Mutating a minibinder against a PPOX class F420-dependent oxidoreductase

The target is a PPOX class F420-dependent oxidoreductase from Chloroflexota, or possibly one domain of it. The site consists mostly of loops, with some strand and helix residues, and mixes aromatic, polar and positively charged side chains. An 89-residue minibinder faces it with its second and fourth helices. All structures and binding effects described here are computed, not measured.

Target sequence: MPNTVIPDTHKDLVEKPYYAVVTTVMPDGQPQSTVVWADYDGEHIRFNTARGRQKDKNLQDNPKVTLVIVDPNNGFHWLEVRGTAEVTEEGGREQIEALSQKYTGQKYYYGYNTRTKPEDETRVVVRINATKVNLH

Starting binder sequence: MVEYTPEERERIRQIIREIGAEVGVDPKVVDAYIEVIINFLRTAGVTDEAKIERVVRKFLELVKRAEEKGMLEEAEEVLALFLAQFIRQ

In silico complex, binder last:
């Protein structure tokens, strides 16, 4: 699997708690965009969602995905990654807890960021296997 | 980080419910978020009642907006990030 290399000039976009917009493809071909928390593990830009959300259903049908992060303080500084999603349940809770720490400073996710109980959903890691990375 | 006494927690619950009613959030939704709101406040170390009211109001206004659009669960990550940033200012 090819690694996504983010150069030092753009690592802030994936390391800082910026909003990410992810776009997936609906069954009828309509692009759908939502805001997510994102991270970077040195190989893949990743995000997290729950089984049964529309973006999860979209990715099961069509793994094509685009993710965009724009520096909120400089609209000329942004990235786009296009690729295919690899969705796994393993590590999903661990990732959303790490994302909670990154974005909110709170050690936990459940009871801190959501009213949902951990037994009532299944969190998934979404890894983007990049076919194109546009850096600006 | 702070820990609230039982009396302080009950006062905060009362504030949350009162503001929820003012904003027009479904009382069941308000109650489901009480623990979330308290945990944000105590993690951020907020003890000033006027600031508690501002944070609670902002959070519940955002919940109301998401509730009206039927997007509450999908909006939670955005709400949490916004609130965490709002509290730290």
């Amino acid at each position: 699997m090819p690694n996504t290399v983010i150069p030092d000039t753009h690592k802030d976009l994936v390391e800082k708690p910026y909003y990410a917009v992810v776009t997936t493809v609906m069954p009828d071909g309509q692009p759908q965009s939502t805001v997510v928390w994102a991270d970077y593990d040195g190989e893949h830009i990743r995000f997290n969602t729950a089984r049964g959300r529309q973006k999860d259903k979209n990715l099961q049908d069509n793994p094509k995905v685009t993710l965009v992060i724009v520096d909120p303080n400089n609209g000329f500084h942004w990235l786009e990654v296009r690729g295919t999603a690899e969705v796994t349940e393993e590590g999903g809770r661990e990732q959303i807890e790490a994302l909670s720490q990154k974005y909110t400073g709170q050690k936990y996710y459940y009871g801190y960021n959501t009213r949902t109980k951990p037994e009532d959903e299944t969190r998934v890691v979404v890894r983007i296997n990049a076919t194109k990375v546009n850096l600006h | 980080m702070v820990e609230y006494t039982p009396e302080e927690r009950e006062r905060i619950r009362q504030i949350i419910r009162e503001i929820g009613a003012e904003v027009g959030v479904d009382p069941k939704v308000v109650d489901a978020y009480i623990e979330v709101i308290i945990n944000f406040l105590r993690t951020a170390g907020v003890t000033d009642e006027a600031k508690i009211e501002r944070v609670v109001r902002k959070f519940l206004e955002l919940v109301k907006r998401a509730e009206e659009k039927g997007m509450l669960e999908e909006a939670e990550e955005v709400l949490a990030l916004f609130l965490a940033q709002f509290i730290r200012q």

In the starting model, binder helix 2 lies along the target loop running from Gln106 to Arg115. Helix 4 meets the same loop, along with target Tyr19, Trp37, Tyr103 and their neighbours. Each step mutates the best design so far and is compared with it.

The first step, Glu76Lys+Arg88Leu, gives a large predicted loss. In helix 4 of the starting binder, Glu76 hydrogen-bonds to target Thr114, and Arg88 to the backbone of target Thr104. The mutant cannot be placed reliably on the target, so its contacts are unknown. Reversing a charge near a positive surface could be costly, as could removing a hydrogen-bond donor, but the effects cannot be separated. The starting design stays.

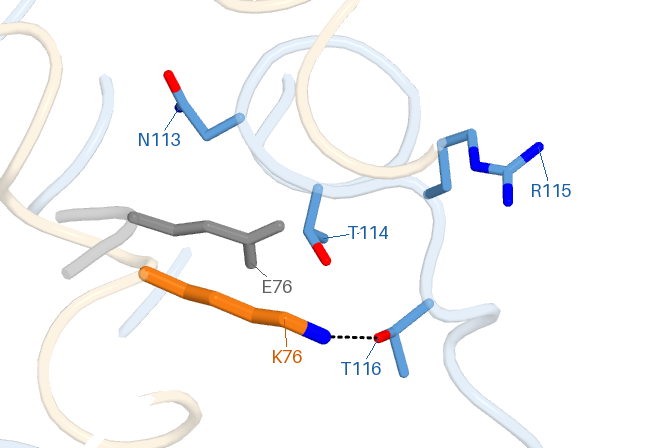
Glu76Lys is shown with the old side chain in gray, the new one in orange, and target Asn113, Thr114, Arg115 and Thr116 in blue. Here and below, any dashes link polar atoms that lie close in one sampled model; the text counts only contacts that most of the models share.

With Phe40Arg, in helix 2, the modelled interaction gets much stronger. Phenylalanine simply rests against target Gln106. Arginine keeps that contact, reaches target Tyr112, and hydrogen-bonds to its backbone and to target Asn113. This loop appears to reward a side chain that can satisfy its polar groups, which a phenyl ring cannot do. Other contacts shift too: binder Glu76 gains hydrogen bonds to target Tyr109 and Thr116, while binder Val36 and Thr43 lose some packing. Arg40 is carried forward.

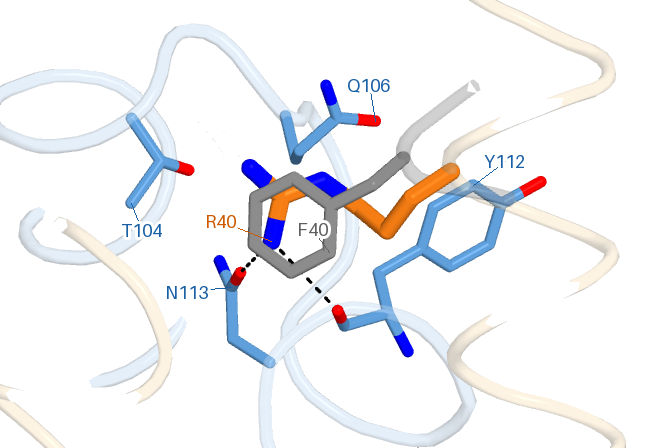
Phe40Arg is shown with target Thr104, Gln106, Tyr112 and Asn113.

Leu81Phe, in helix 4, is expected to reduce affinity. Both side chains lie against target Tyr19 and Tyr103, so the ring finds no new partner. Binder Glu77 and Ala84 pick up some contacts, but binder Arg40 loses its hydrogen bond to the target Tyr112 backbone. The rigid ring may shift how the binder sits, at a cost to the other helix. Leu81 stays.

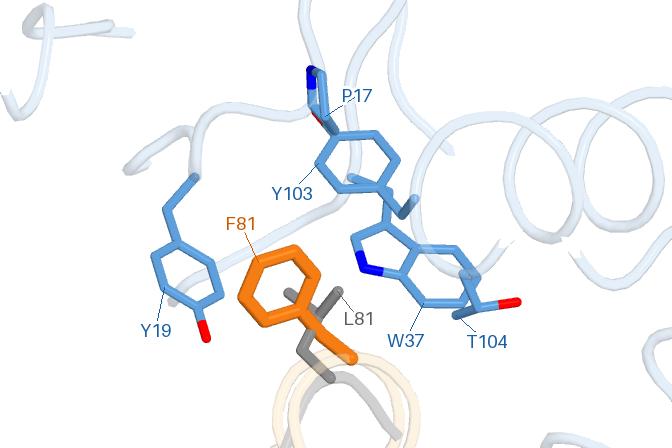
Leu81Phe is shown among target Tyr19, Trp37, Tyr103 and Thr104.

Ala32Glu+Phe82Lys brings a predicted gain. In helix 2, Ala32 already touches target Arg115, and glutamate adds a salt bridge to that contact. Position 82, in helix 4, only grazes target Tyr19 as either phenylalanine or lysine. The new charge pair is the more visible explanation, although neither mutation is tested alone. Both are kept.

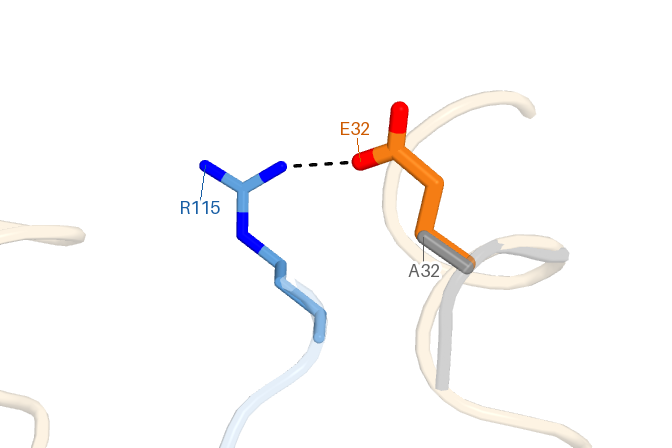
Ala32Glu is shown beside target Arg115.

The next step is Arg40His+Leu81Thr, and the modelled interaction gets stronger. Histidine preserves arginine's hydrogen bonds to target Asn113 and the Tyr112 backbone, and also bonds to target Gln106. Its ring nitrogens can donate or accept, which suits amide neighbours. Thr81 gives up target Tyr103 but stays against Tyr19 and hydrogen-bonds to Trp37. Binder Ala84 also settles against target Thr104. Either of the smaller side chains could be improving the fit, and the pair joins the best design so far.

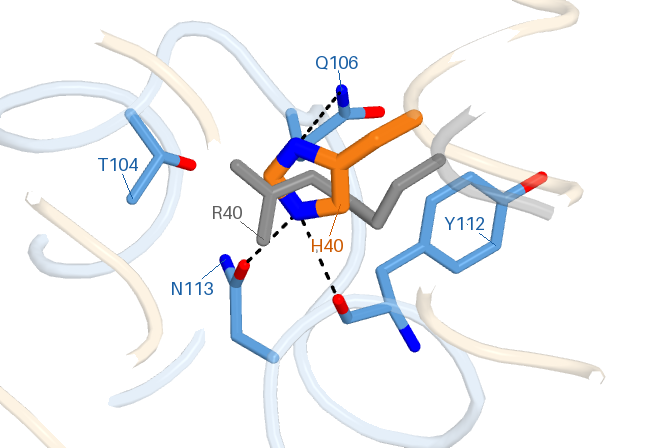
Arg40His is shown with target Thr104, Gln106, Tyr112 and Asn113.

Thr81Val leaves predicted affinity about the same. Valine has nearly the shape of threonine, with a methyl in place of the hydroxyl. It loses the hydrogen bond to target Trp37 but makes nonpolar contact with that residue, Tyr19 and Tyr103. This suggests that compact size matters more here than the hydroxyl, or that the added packing makes up for it. Thr81 is retained.

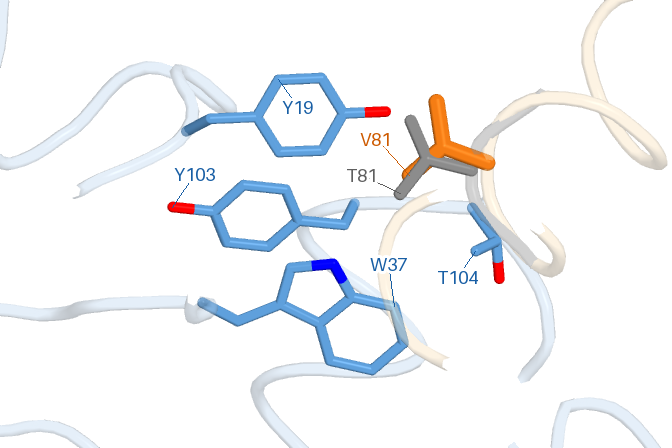
Thr81Val is shown among target Tyr19, Trp37, Tyr103 and Thr104.

Thr43Gln, in helix 2, produces a predicted loss. In the best design so far, Thr43 hydrogen-bonds to target Gln106. The longer glutamine leans on Gln106 and on target Tyr112, and moves its hydrogen bond to the latter. Touching more of the target need not help: the original bond may be better placed, or the flexible side chain may cost more to hold still. The mutation is dropped.

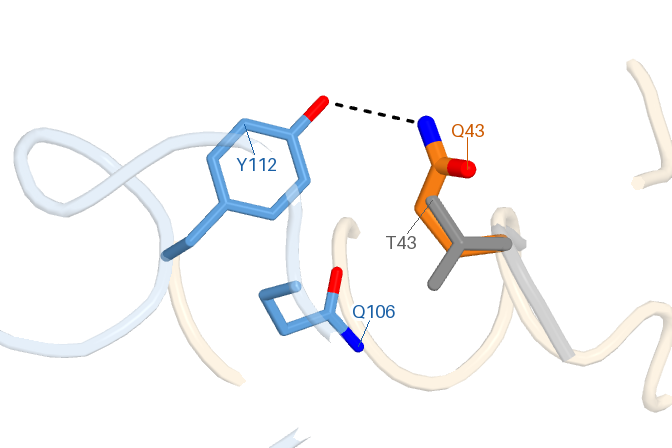
Thr43Gln is shown with target Gln106 and Tyr112.

With His40Ser+Glu77Phe, the modelled interaction gets weaker. Serine still hydrogen-bonds to target Gln106 and the Tyr112 backbone, but no longer reaches Asn113. In helix 4, Phe77 spreads across target Val36, Trp37, Ile96 and Tyr109, while the backbone hydrogen bond from position 77 to Trp37 disappears. Binder Glu76 also loses its hold on target Thr114. The new nonpolar contact apparently fails to repay these losses, though this step cannot divide the blame. Neither mutation is kept.

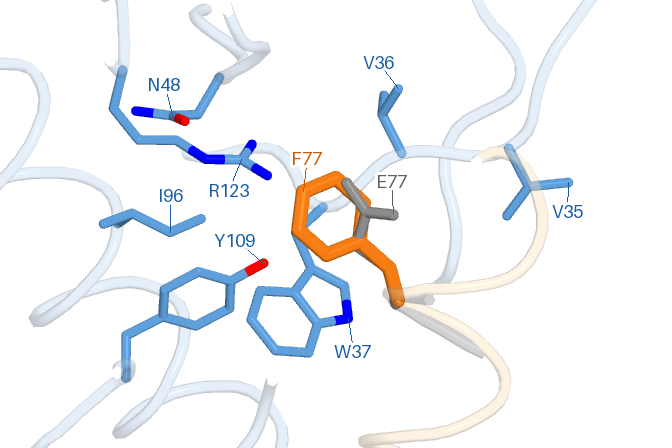
Glu77Phe is shown with target residues including Val36, Trp37, Ile96 and Tyr109.

Arg88Lys makes no appreciable difference to the modelled interaction. Near the end of helix 4, Arg88 now only brushes target Thr104, and lysine finds no lasting partner. Exchanging one positive side chain for another at the edge of the interface probably leaves little to gain or lose. Arg88 stays.

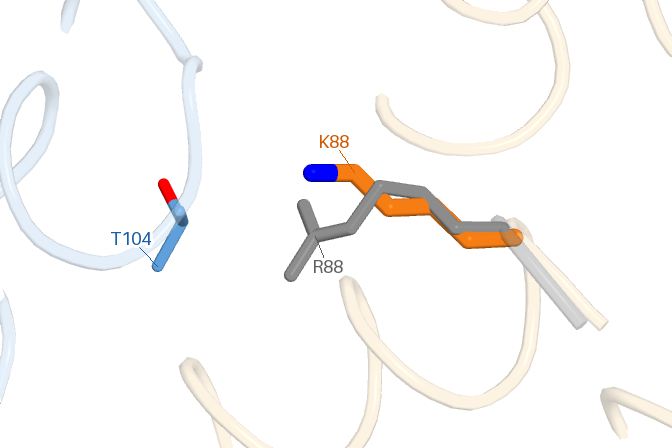
Arg88Lys is shown near target Thr104.

His40Ser on its own is expected to reduce affinity. In this model serine only skims target Gln106 and Tyr112, and histidine's hydrogen bonds are gone. Both serine variants lack the bond to target Asn113, as does the original phenylalanine, whereas arginine and histidine make it. Position 40 therefore seems to need reach as well as polarity. Serine could also account for the loss in the earlier pair, leaving the effect of Glu77Phe unresolved. His40 remains.

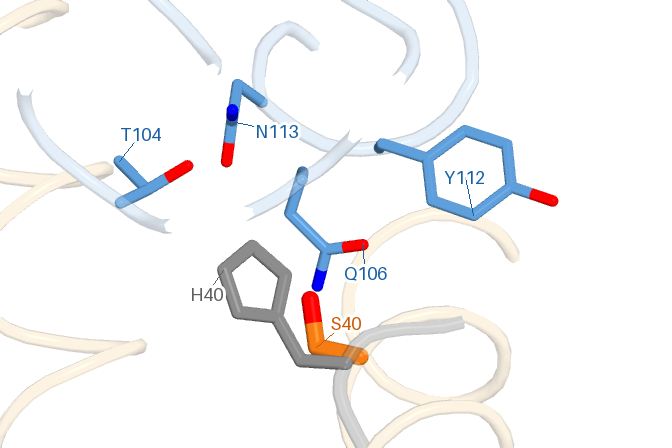
His40Ser is shown with target Thr104, Gln106, Tyr112 and Asn113.

After Glu77Gln, predicted affinity is essentially unchanged. Glutamine lies against target Trp37 as glutamate does, keeps the hydrogen bond made through the binder's backbone, and adds a bond to the backbone of Trp37. The negative charge thus looks dispensable in this design, and the added bond brings no clear benefit. Glu77 is retained.

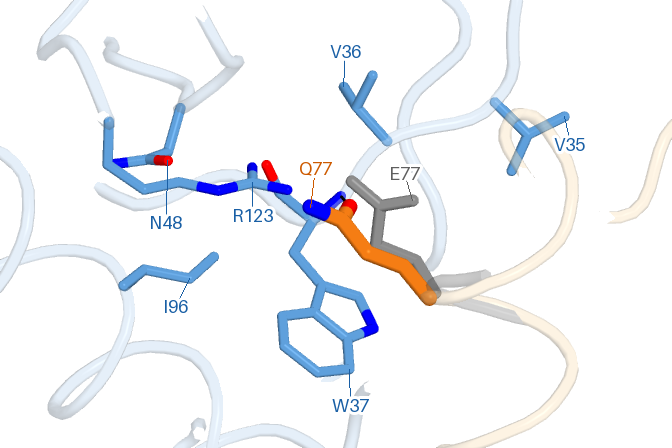
Glu77Gln is shown with target residues including Val36, Trp37, Asn48 and Arg123.

Glu74Thr, in helix 4, is predicted to be about neutral. Both side chains make only glancing contact with target Val35. A position so loosely engaged can plausibly change length and charge without disturbing the interface. The best design so far keeps Glu74.

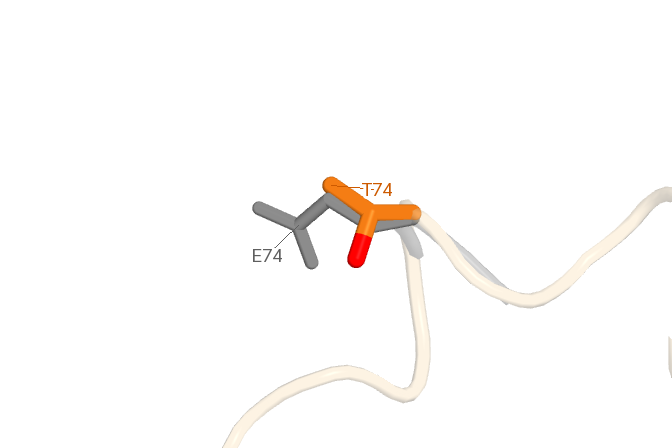
Glu74Thr is shown with no target residue close enough to be drawn.

Ala80Asn+Thr81Tyr leads to a large predicted loss. Locally, both helix 4 mutations look productive. Asn80 keeps alanine's contacts with target Trp37 and Asn113 and hydrogen-bonds to the Asn113 backbone. Tyr81 lies against target Tyr19 and Tyr103 and bonds to the backbone of Pro17. However, threonine's bond to Trp37 is gone, and in helix 2 binder Glu35 loses its salt bridge to target Lys117. Together with Leu81Phe, this suggests that an aromatic ring at 81 is too bulky, although Asn80 may share the responsibility. Both mutations are set aside.

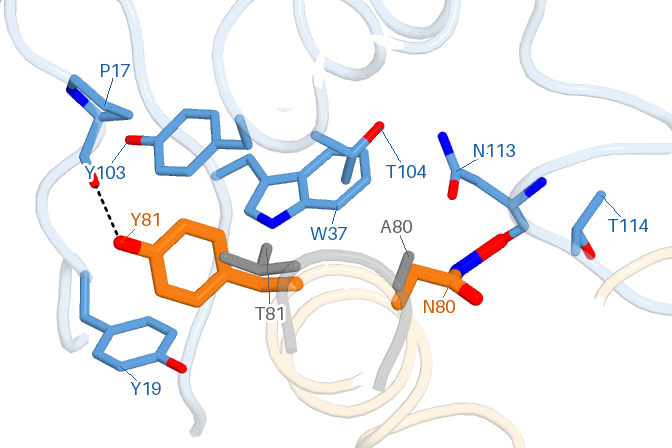
Ala80Asn+Thr81Tyr is shown with target residues including Pro17, Tyr19, Trp37, Tyr103 and Asn113.

Thr43Asn weakens the modelled interaction. Asparagine hydrogen-bonds to target Gln106 just as threonine does, so the contacts do not explain the result. Both amides tried here fare worse than threonine, which hints that its short, branched shape suits the position. Thr43 stays.

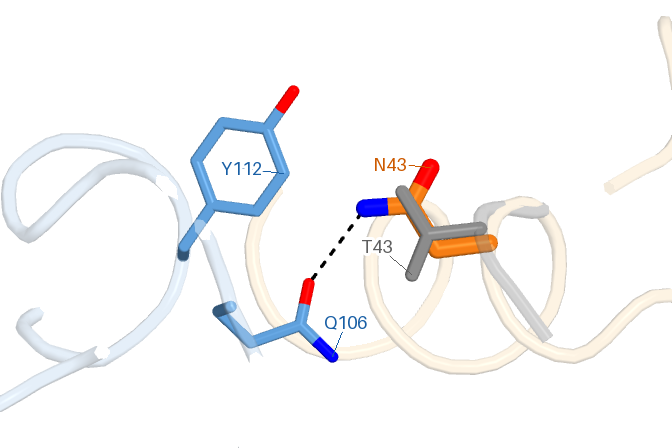
Thr43Asn is shown with target Gln106 and Tyr112.

Asn39Phe, in helix 2, is expected to reduce affinity sharply. Asn39 hydrogen-bonds to the backbone of target Gly111 and sits against Tyr112. Phenylalanine touches both, as well as target Tyr108, but cannot form the bond. Nearby, binder Glu35 loses target Gly111 and Lys117, and binder Val36 loses target Tyr112. The ring probably leaves a backbone polar group unsatisfied while displacing part of the helix from the loop. Asn39 is retained.

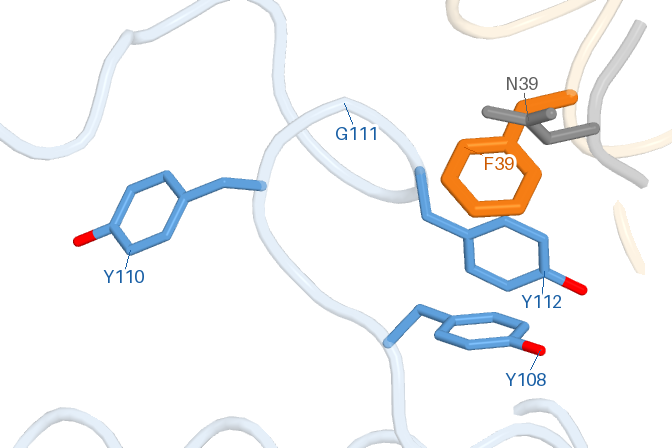
Asn39Phe is shown with target Tyr108, Tyr110, Gly111 and Tyr112.

With Glu77Gly+Ala80Met, predicted affinity holds roughly steady. Glycine loses the side-chain contact with target Trp37 yet keeps the backbone hydrogen bond to it, and Met80 touches target Trp37 and Asn113 as alanine does. Binder Glu76 gains a bond to the target Arg115 backbone but loses its salt bridge to Arg53, and binder Glu35 again parts from target Gly111 and Lys117. The mutations may each be harmless or may offset one another. The result also suggests that losing the Glu35 contacts is not enough to explain the earlier large losses. This pair is not carried forward.

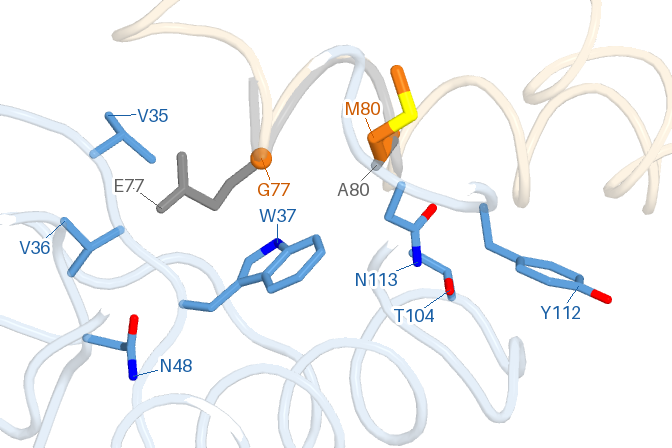
Glu77Gly+Ala80Met is shown with target residues including Val36, Trp37, Thr104 and Asn113.

The best design overall is the starting binder with Ala32Glu+Phe40His+Leu81Thr+Phe82Lys. Its modelled interaction is much stronger than that of the start, and its interface is predicted with confidence.

Final binder sequence: MVEYTPEERERIRQIIREIGAEVGVDPKVVDEYIEVIINHLRTAGVTDEAKIERVVRKFLELVKRAEEKGMLEEAEEVLATKLAQFIRQ

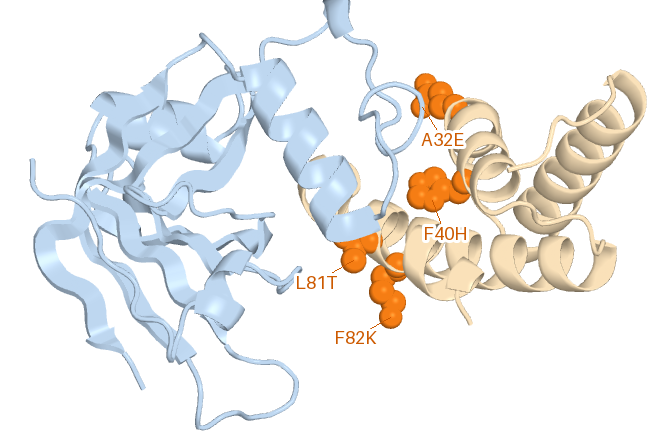
The whole final complex is shown with the target in pale blue, the binder in pale orange, and the side chains that differ from the start as orange spheres.

Along helix 2, the predictions favor polar side chains matched to the target loop from Gln106 to Lys117. Binder position 40 does best with histidine or arginine, which reach target Asn113 and the Tyr112 backbone, and less well with serine or phenylalanine. Position 39 favors asparagine, bonded to the target Gly111 backbone, strongly over phenylalanine. Position 43 favors threonine over either amide beside target Gln106. Glutamate at 32 complements target Arg115, though its support comes from a paired mutation.

Along helix 4, the predictions favor a compact residue such as threonine or valine at 81, against target Tyr19 and Trp37, and argue against aromatic rings there. Binder Glu76, which pairs with target Arg53 and Arg123 and hydrogen-bonds to Tyr109 and Thr114, looks worth preserving, although its charge reversal is never tested alone. Binder Val78, Ala80 and Ala84 supply the surrounding nonpolar contact. Position 77 appears to tolerate different side chains when its backbone bond to target Trp37 survives, and the peripheral positions 74 and 88 accept the substitutions tried. Overall, the models favor side chains that fit closely and satisfy the target's polar groups over bulky ones that merely touch more of its surface.